# Substitutions in a nanobody against a DUF493 domain-containing protein

The target was a DUF493 domain-containing protein from Candidatus Brocadiales, and the sequence used may represent one domain of it. The site lay mainly on its β-strands, extending to nearby loops, helical residues and the N-terminal segment.

Target sequence: MIEKRDNEETGVDYPCEWVYKVIGHDKKSVHNAVAGIIQDSDYDIKDSNTSKTGKYVSFNITVLVGDETYRNKIYLAFKEHSDIKFVF

The binder was a 120-residue nanobody (VHH), numbered here sequentially rather than by an antibody scheme.

Starting sequence: QVQLQESGGGLVQPGGSLRLSCAASGSISNILGMGWYRQAPGKQREQVATISFDGDTLYADSVKGRFTISRDNAKNTVYLQMNSLKPEDTAVYYCNAIKQKPRGYNEDSWGQGTQVTVSS

This is the structural model for those sequences.
């Protein structure tokens, strides 16, 4: 049930937009983290429909990724960053 | 479509325990993670506990040490064990799932919610 499927077998064409869903404290800290991680690609950050009352908020981060290696590198960088509290 | 059905809510006294269940059905392949959110009257919905495909978890500070999220992939179910319940835990608890869609997108799915009431 909870699993991440490798989509090499589905014929995904690169470059493509990839959406990472993450959880952080606020938009500014997530923005700064993403800017530090993604230096050479277009990206966009939008609040998810989940609200919070002073704790955590979800964000959708859309990144233009050139290949699967870069896509996975971004995932790991998000996972390790102190201001990205959780990555799906 | 992913369908989510919560169960296990109810009325409990302070200090008590409840176990919530969220059963996933329908198109359940490629769920990247699931979680529990809650909304009390007049407040915004807040994250409570989240679990990813890697098994990583995130808890709201207000529930850390008292609540435990777990999964049973064979049963397509996640659980929220809620111990040492307080009146401020009173809320409707919603299950959420994030599904990986084609072309790099994802989709949120939500259950209908289950009421938890903590009152003496």
């Amino acid at each position: 049930m909870i699993e991440k499927r490798d989509n090499e077998e589905t014929g995904v064409d690169y470059p493509c937009e990839w959406v990472y869903k993450v959880i952080g404290h606020d938009k500014k800290s997530v923005h700064n983290a993403v800017a530090g991680i993604i230096q050479d690609s277009d990206y966009d950050i939008k609040d998810s429909n989940t609200s919070k009352t002073g704790k955590y908020v979800s964000f959708n981060i859309t990144v233009l990724v050139g290949d699967e290696t870069y896509r996975n590198k971004i995932y790991l960088a998000f996972k390790e960053h102190s201001d990205i509290k959780f990555v799906f | 479509q992913v369908q989510l059905q919560e169960s296990g809510g109810g009325l409990v006294q302070p200090g008590g325990s409840l176990r919530l269940s969220c059963a996933a059905s329908g198109s359940i392949s490629n769920i990247l993670g699931m979680g529990w959110y809650r909304q009390a009257p007049g407040k915004q919905r807040e994250q409570v506990a989240t679990i990813s495909f890697d098994g990583d978890t995130l808890y709201a500070d207000s529930v850390k040490g008292r609540f435990t999220i777990s999964r049973d992939n064979a049963k397509n179910t996640v659980y929220l064990q809620m111990n040492s319940l307080k009146p401020e835990d009173t809320a409707v608890y919603y299950c959420n799932a994030i599904k990986q869609k084609p072309r790099g997108y994802n989709e949120d799915s939500w259950g209908q919610g289950t009421q938890v009431t903590v009152s003496s």

All structures, and all effects on binding judged from them, were computed rather than measured. Each step modified the best design so far and was compared with it.

## L58W

L58W was predicted to destabilize the complex and was not retained. In CDR2, Leu58 lay against the target's Ile23, Tyr56, Lys85 and Phe86. Tryptophan exchanged Lys85 for the target's Thr53, while binder Asp61 gained packing and a hydrogen bond with Tyr56. These additions did not help, suggesting that leucine fitted this largely hydrophobic patch better than a bulky indole.

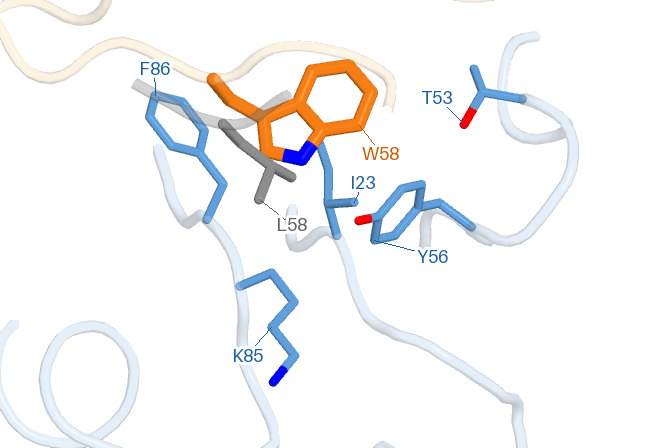
Close-up of L58W, with the old side chain in gray, the new one in orange, and target Ile23, Thr53, Tyr56, Lys85 and Phe86 in blue. Throughout, dashed lines are the polar contacts of just the one model drawn; the text goes by what most predictions agree on, which may be fewer bonds.

## D56P

In this binder, D56P sharply reduced predicted binding and was discarded. Asp56 in CDR2 had formed a salt bridge with target Lys79, and the variant could not be placed reliably on the target. Proline removes the charge and restricts the backbone, either of which may have been responsible.

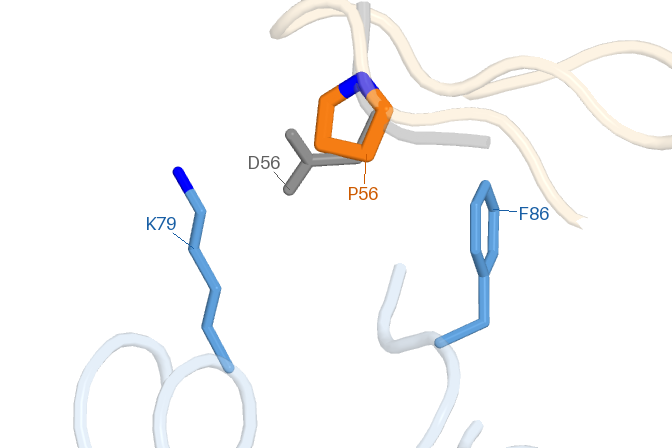
Close-up of D56P with target Lys79 and Phe86.

## Q100A

Carrying Q100A, the modelled complex appeared less stable, so glutamine stayed. Gln100 in CDR3 rested against target Trp18, whereas alanine contacted target Arg5. The backbone hydrogen bond between binder Gly104 and target Val19 also disappeared. A long side chain here may help hold CDR3 alongside the target strand.

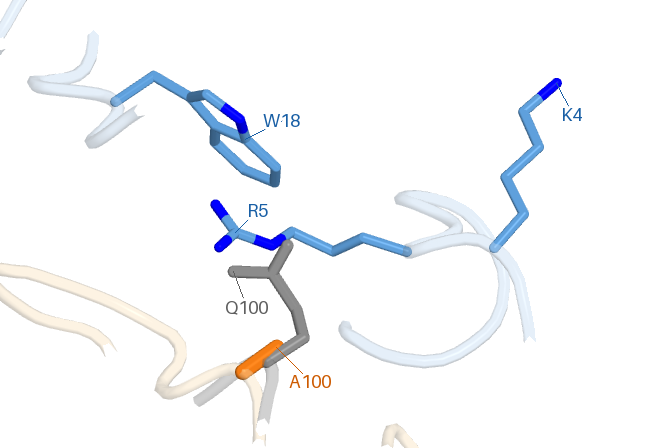
Close-up of Q100A with target Lys4, Arg5 and Trp18.

## L32F+Y105N

Versus the best design so far, the L32F+Y105N variant was predicted to be the weaker binder and was set aside. In CDR1, Leu32 packed against target Phe88, but phenylalanine only grazed that residue and target Ile2. In CDR3, Tyr105 had hydrogen-bonded to target Glu17 and lain against Val19, while the shorter asparagine made no lasting contact. Binder Gly104 again lost its backbone bond. Both positions gave up contacts, so neither could be blamed alone.

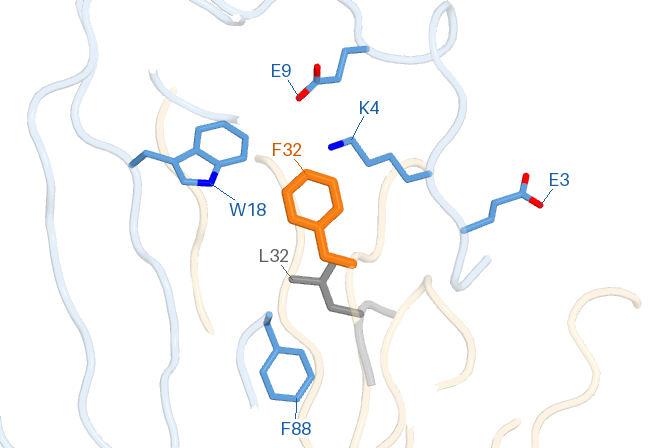
Close-up of L32F with target Glu3, Lys4, Glu9, Trp18 and Phe88.

## I31H+F53D

If tested, I31H+F53D would be expected to fall far behind the best design so far, and it was dropped. Ile31 in CDR1 had no persistent target contact, and Phe53 in CDR2 only brushed target Tyr75. The variant yielded no dependable binding geometry, which such sparse original contacts did not explain.

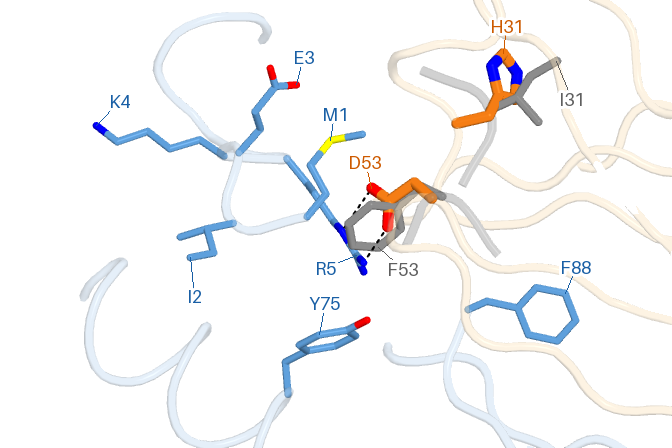
Close-up of I31H+F53D with target Met1 to Arg5, Tyr75 and Phe88.

## D54S+Q100R

Assessed computationally, D54S+Q100R looked like an improvement in binding, and both substitutions were carried forward. In CDR2, Asp54 had made a hydrogen bond to target Tyr75 and a salt bridge with Lys79, while serine kept only a marginal contact with the latter. In CDR3, Arg100 preserved the packing against target Trp18 and added a hydrogen bond to the backbone of Val19. Firmer attachment to this strand plausibly outweighed the lost polar contacts, although neither substitution was tried alone.

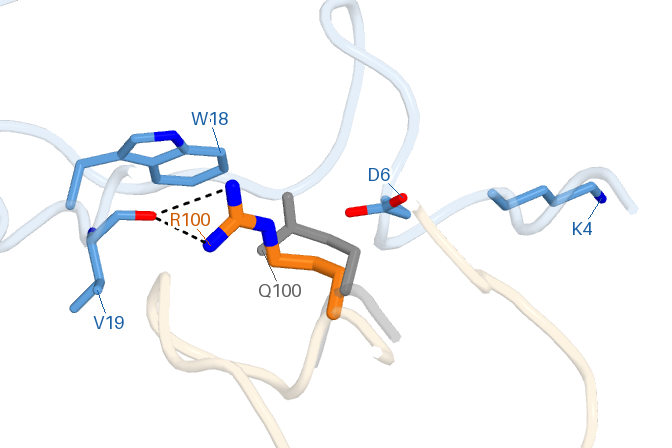
Close-up of Q100R with target Lys4, Asp6, Trp18 and Val19.

## S52I+F53L

S52I+F53L was predicted to destabilize the complex severely and was rejected. In CDR2, Ser52 sat against target Phe86, and Phe53 lightly touched target Ile2. No trustworthy arrangement emerged for the variant. A branched isoleucine may have been too large for the space beside Phe86, though the change at binder position 53 could also have contributed.

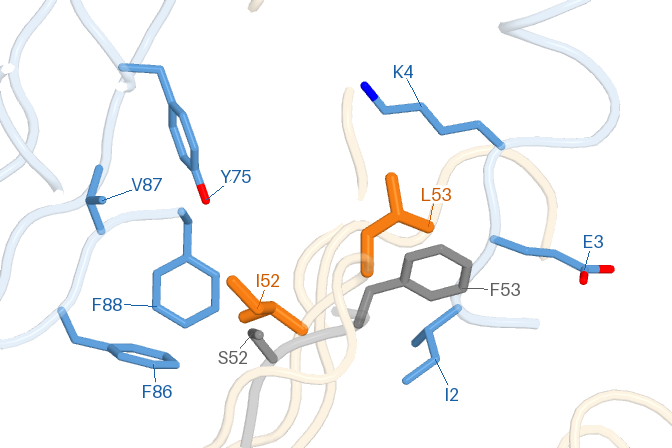
Close-up of S52I+F53L with target residues including Ile2, Tyr75, Phe86 and Phe88.

## I28M+Y105V

In this nanobody, I28M+Y105V reduced predicted binding and was not kept. Ile28 in CDR1 had packed against target Met1, whereas methionine only skimmed target Glu3. In CDR3, valine scarcely reached target Val19, on which Tyr105 had rested. Both replacements were hydrophobic, so the loss more likely reflected shape and reach than polarity.

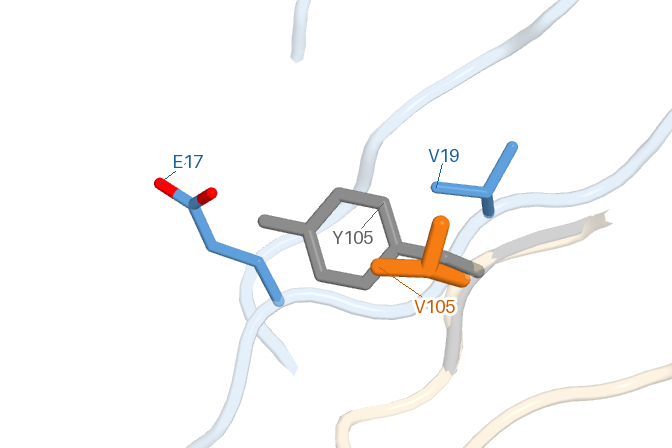
Close-up of Y105V with target Glu17 and Val19.

## L32Q+S52T

With L32Q+S52T, the computed complex appeared far less stable, and the pair was discarded. Binder Leu32 and Ser52 had contacted target Phe88 and Phe86, respectively, and the variant's position on the target was uncertain. Glutamine would bring a polar amide to an aromatic surface, and threonine's extra methyl group might crowd Phe86. Either could have disturbed the interface.

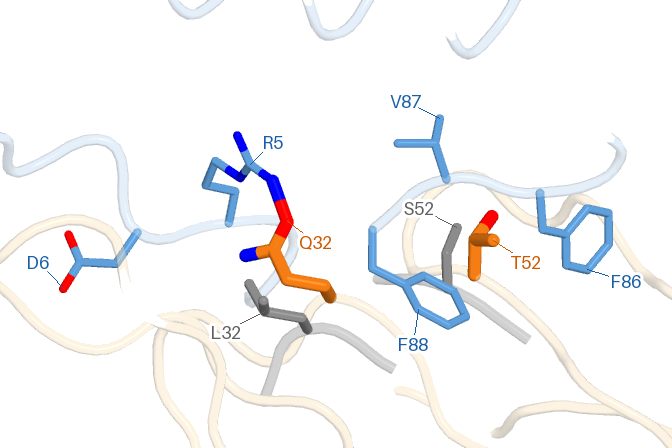
Close-up of L32Q+S52T with target Arg5, Asp6, Phe86, Val87 and Phe88.

## N106T

Compared with the best design so far, the N106T variant was predicted to be the stronger binder and was adopted. Asn106 in CDR3 had hydrogen-bonded to the backbone of target Val19, and threonine packed against that residue instead. Binder Tyr105 lost its own packing on Val19, while binder Met34 gained contact with target Met1. Threonine is compact, carries a methyl group and favors an extended backbone, which may have suited a position beside the target strand.

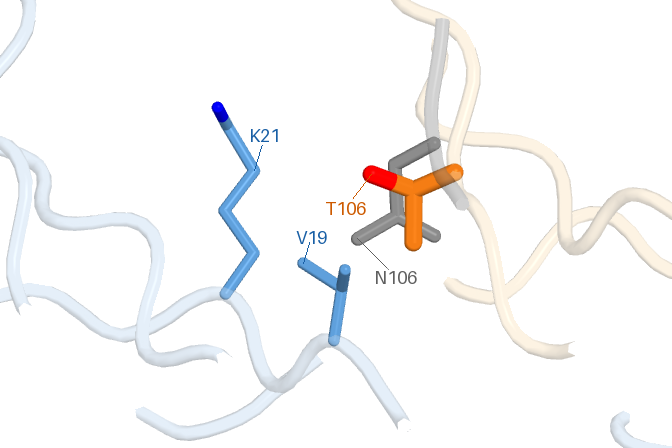
Close-up of N106T with target Val19 and Lys21.

## I98Q+P102L

I98Q+P102L was expected to bind far more weakly than the best design so far and was dropped. In CDR3, Gln98 retained isoleucine's packing against target Lys21 and Phe88 and added a hydrogen bond to Lys21. Leu102, like proline, hardly touched target Glu9.

The larger changes lay elsewhere. Binder Arg103 took over Arg100's interactions with target Trp18 and the Val19 backbone, binder Tyr105 returned to Val19, and binder Thr50 lost target Ile23. This suggested an unfavorable rearrangement of CDR3, which either substitution might have caused.

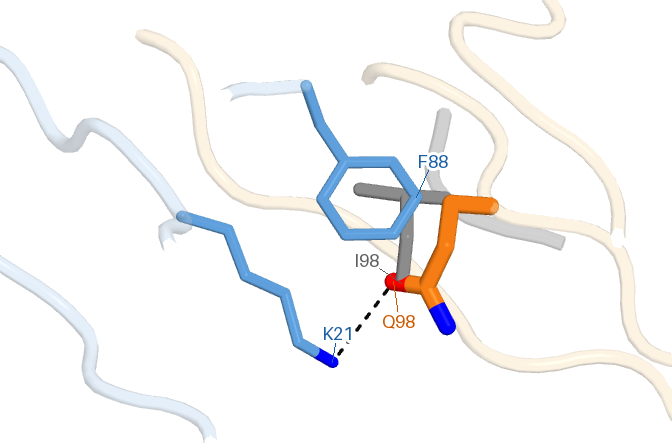
Close-up of I98Q with target Lys21 and Phe88.

## I98V+T106E

In the model, I98V+T106E looked like a setback for binding, and it was not retained. Val98 still met target Lys21 and Phe88, while Glu106 left target Val19 to lie against Lys21 without forming a salt bridge. Binder Ile31 and Met34 lost target Met1, and binder Thr50 lost target Ile23. The smaller side chain at 98 or the new charge at 106 may have shifted how the nanobody sat.

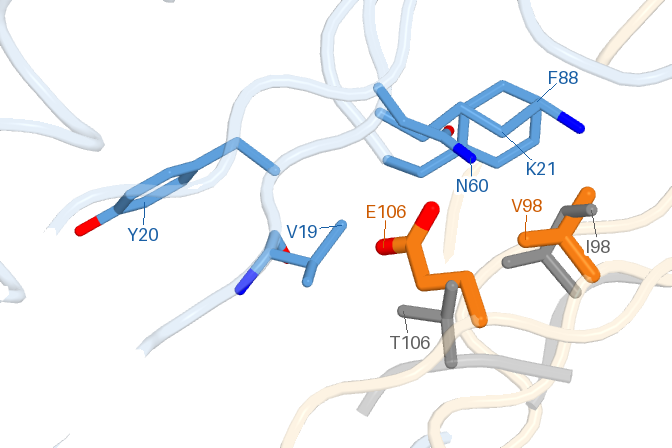
Close-up of I98V+T106E with target Val19, Tyr20, Lys21, Asn60 and Phe88.

## T57I+Y105K

T57I+Y105K was predicted to stabilize the complex, and both substitutions were kept. Position 57 in CDR2 only brushed target Phe86, whether as threonine or isoleucine. In CDR3, Tyr105 by now made only a glancing contact with target Val19, whereas lysine formed a salt bridge with target Glu17. Binder Met34 lost a contact with target Ile2. The new charge pair was the more evident explanation, but a contribution from Ile57 could not be excluded.

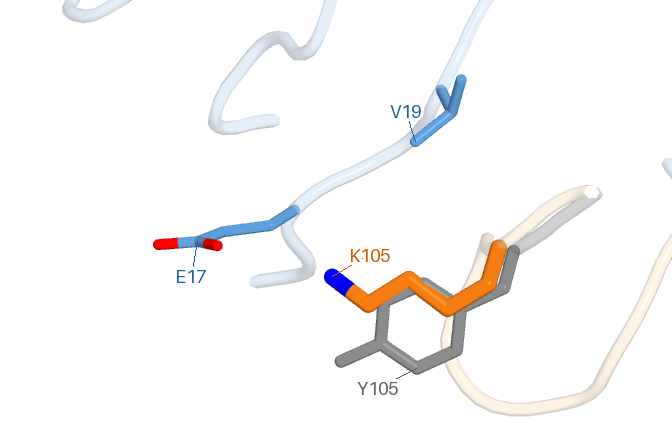
Close-up of Y105K with target Glu17 and Val19.

## I51W+I98G

In this binder, I51W+I98G greatly reduced predicted binding and was rejected. Trp51 in CDR2, like isoleucine, scarcely reached target Phe86. Gly98 lost the packing against target Lys21 and Phe88, and new contacts from binder Leu32 to target Asp6 and binder Asp56 to target Phe86 did not compensate. Glycine probably left a gap in the interface, although the large tryptophan may also have strained the nanobody.

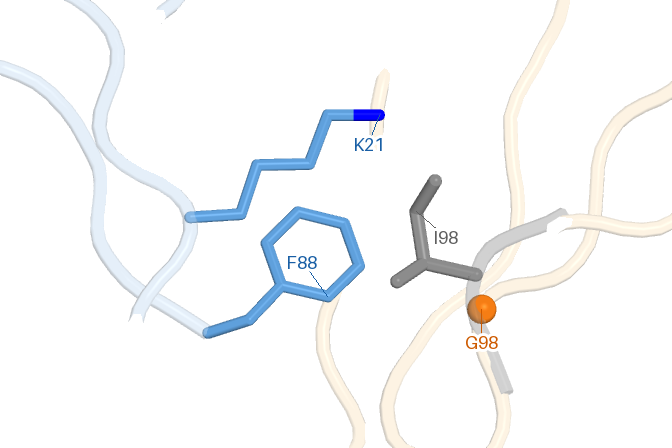
Close-up of I98G with target Lys21 and Phe88.

## R100V

Carrying R100V, the modelled complex appeared much less stable, so arginine stayed. Valine lost both the packing against target Trp18 and the hydrogen bond to Val19, contacting target Arg5 instead. Binder Thr106 also left Val19. CDR1 gained hydrogen bonds to target Glu3 and packing against Arg5, to no avail. Together with Q100A, this suggested that position 100 needed the length to engage Trp18, and that N-terminal contacts were a poor replacement.

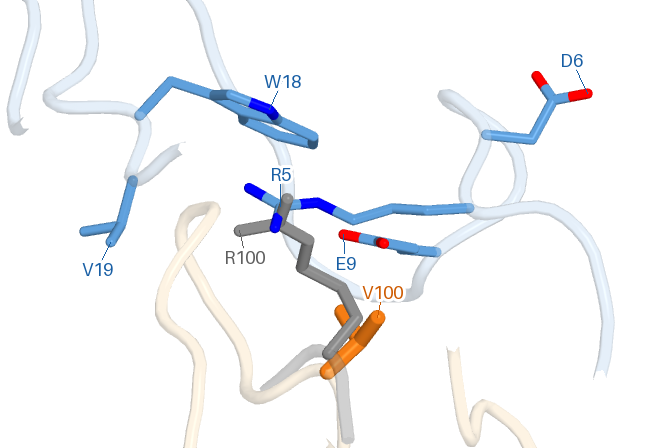
Close-up of R100V with target Arg5, Asp6, Glu9, Trp18 and Val19.

## G33Y+T106L

Versus the best design so far, the G33Y+T106L variant was predicted to be a far weaker binder and was set aside. In CDR1, Gly33 had only grazed target Phe88, whereas tyrosine packed against both Phe88 and Lys21. Leu106 kept target Val19 and also reached Lys21. Binder Tyr37, Ser52 and Asp56 gained contacts too, but binder Thr50 lost target Ile23, Phe86 and Phe88. The added bulk may have lifted CDR2's Thr50 off this hydrophobic patch.

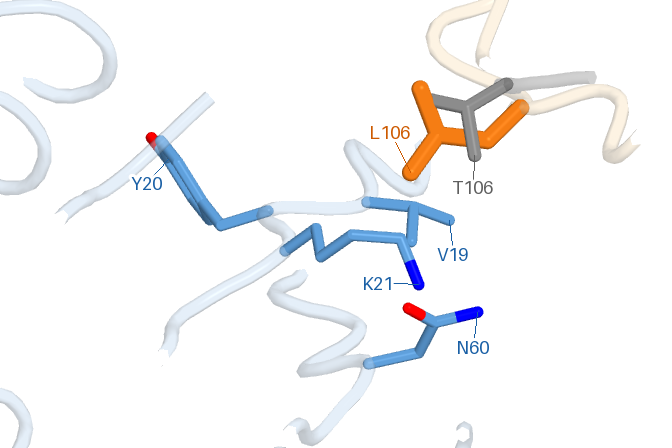
Close-up of T106L with target Val19, Tyr20, Lys21 and Asn60.

## F53N

If tested, F53N would be expected to come out about level with the best design so far, which remained unchanged. Phe53 in CDR2 now lay against target Ile2 and Arg5, while asparagine made no sustained contact. This packing on the target's N-terminal segment apparently contributed little.

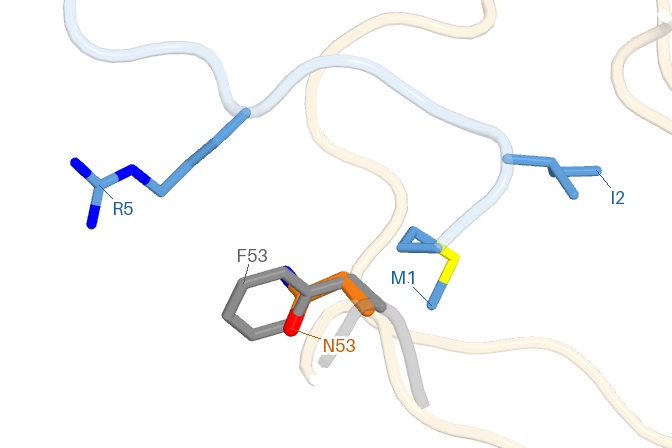
Close-up of F53N with target Met1, Ile2 and Arg5.

## The final design: D54S+T57I+Q100R+Y105K+N106T

The best design overall was predicted to bind far better than the starting nanobody, and its interface was modelled with confidence.

Final sequence: QVQLQESGGGLVQPGGSLRLSCAASGSISNILGMGWYRQAPGKQREQVATISFSGDILYADSVKGRFTISRDNAKNTVYLQMNSLKPEDTAVYYCNAIKRKPRGKTEDSWGQGTQVTVSS

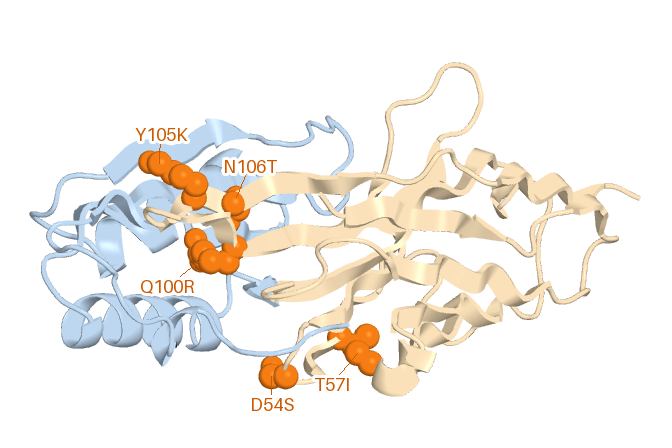
The whole final complex, with the target in pale blue, the binder in pale orange and the side chains that differ from the start as orange spheres.

## What the predictions favored

The predictions favored close, moderately sized side chains over the target's hydrophobic patch of Ile23, Phe86 and Phe88. Binder Leu32, Thr50, Ser52, Leu58 and Ile98 supplied this cover. Along the target's Glu17 to Lys21 strand, they favored a long side chain at binder position 100, such as arginine, a compact threonine at 106 and an intact backbone hydrogen bond from Gly104. Complementary charges completed the interface, with binder Asp56, Lys105 and Asp108 facing target Lys79, Glu17 and Lys21, respectively.

Single substitutions argued against proline at binder position 56, tryptophan at 58 and short side chains at 100. Paired substitutions argued, less specifically, against added bulk at 33, 52 or 106 and against replacing Leu32 or Ile98. Position 53 tolerated asparagine. Extra contacts were not favored when they came at the expense of Thr50's packing on the hydrophobic patch or Arg100's hold on the target strand.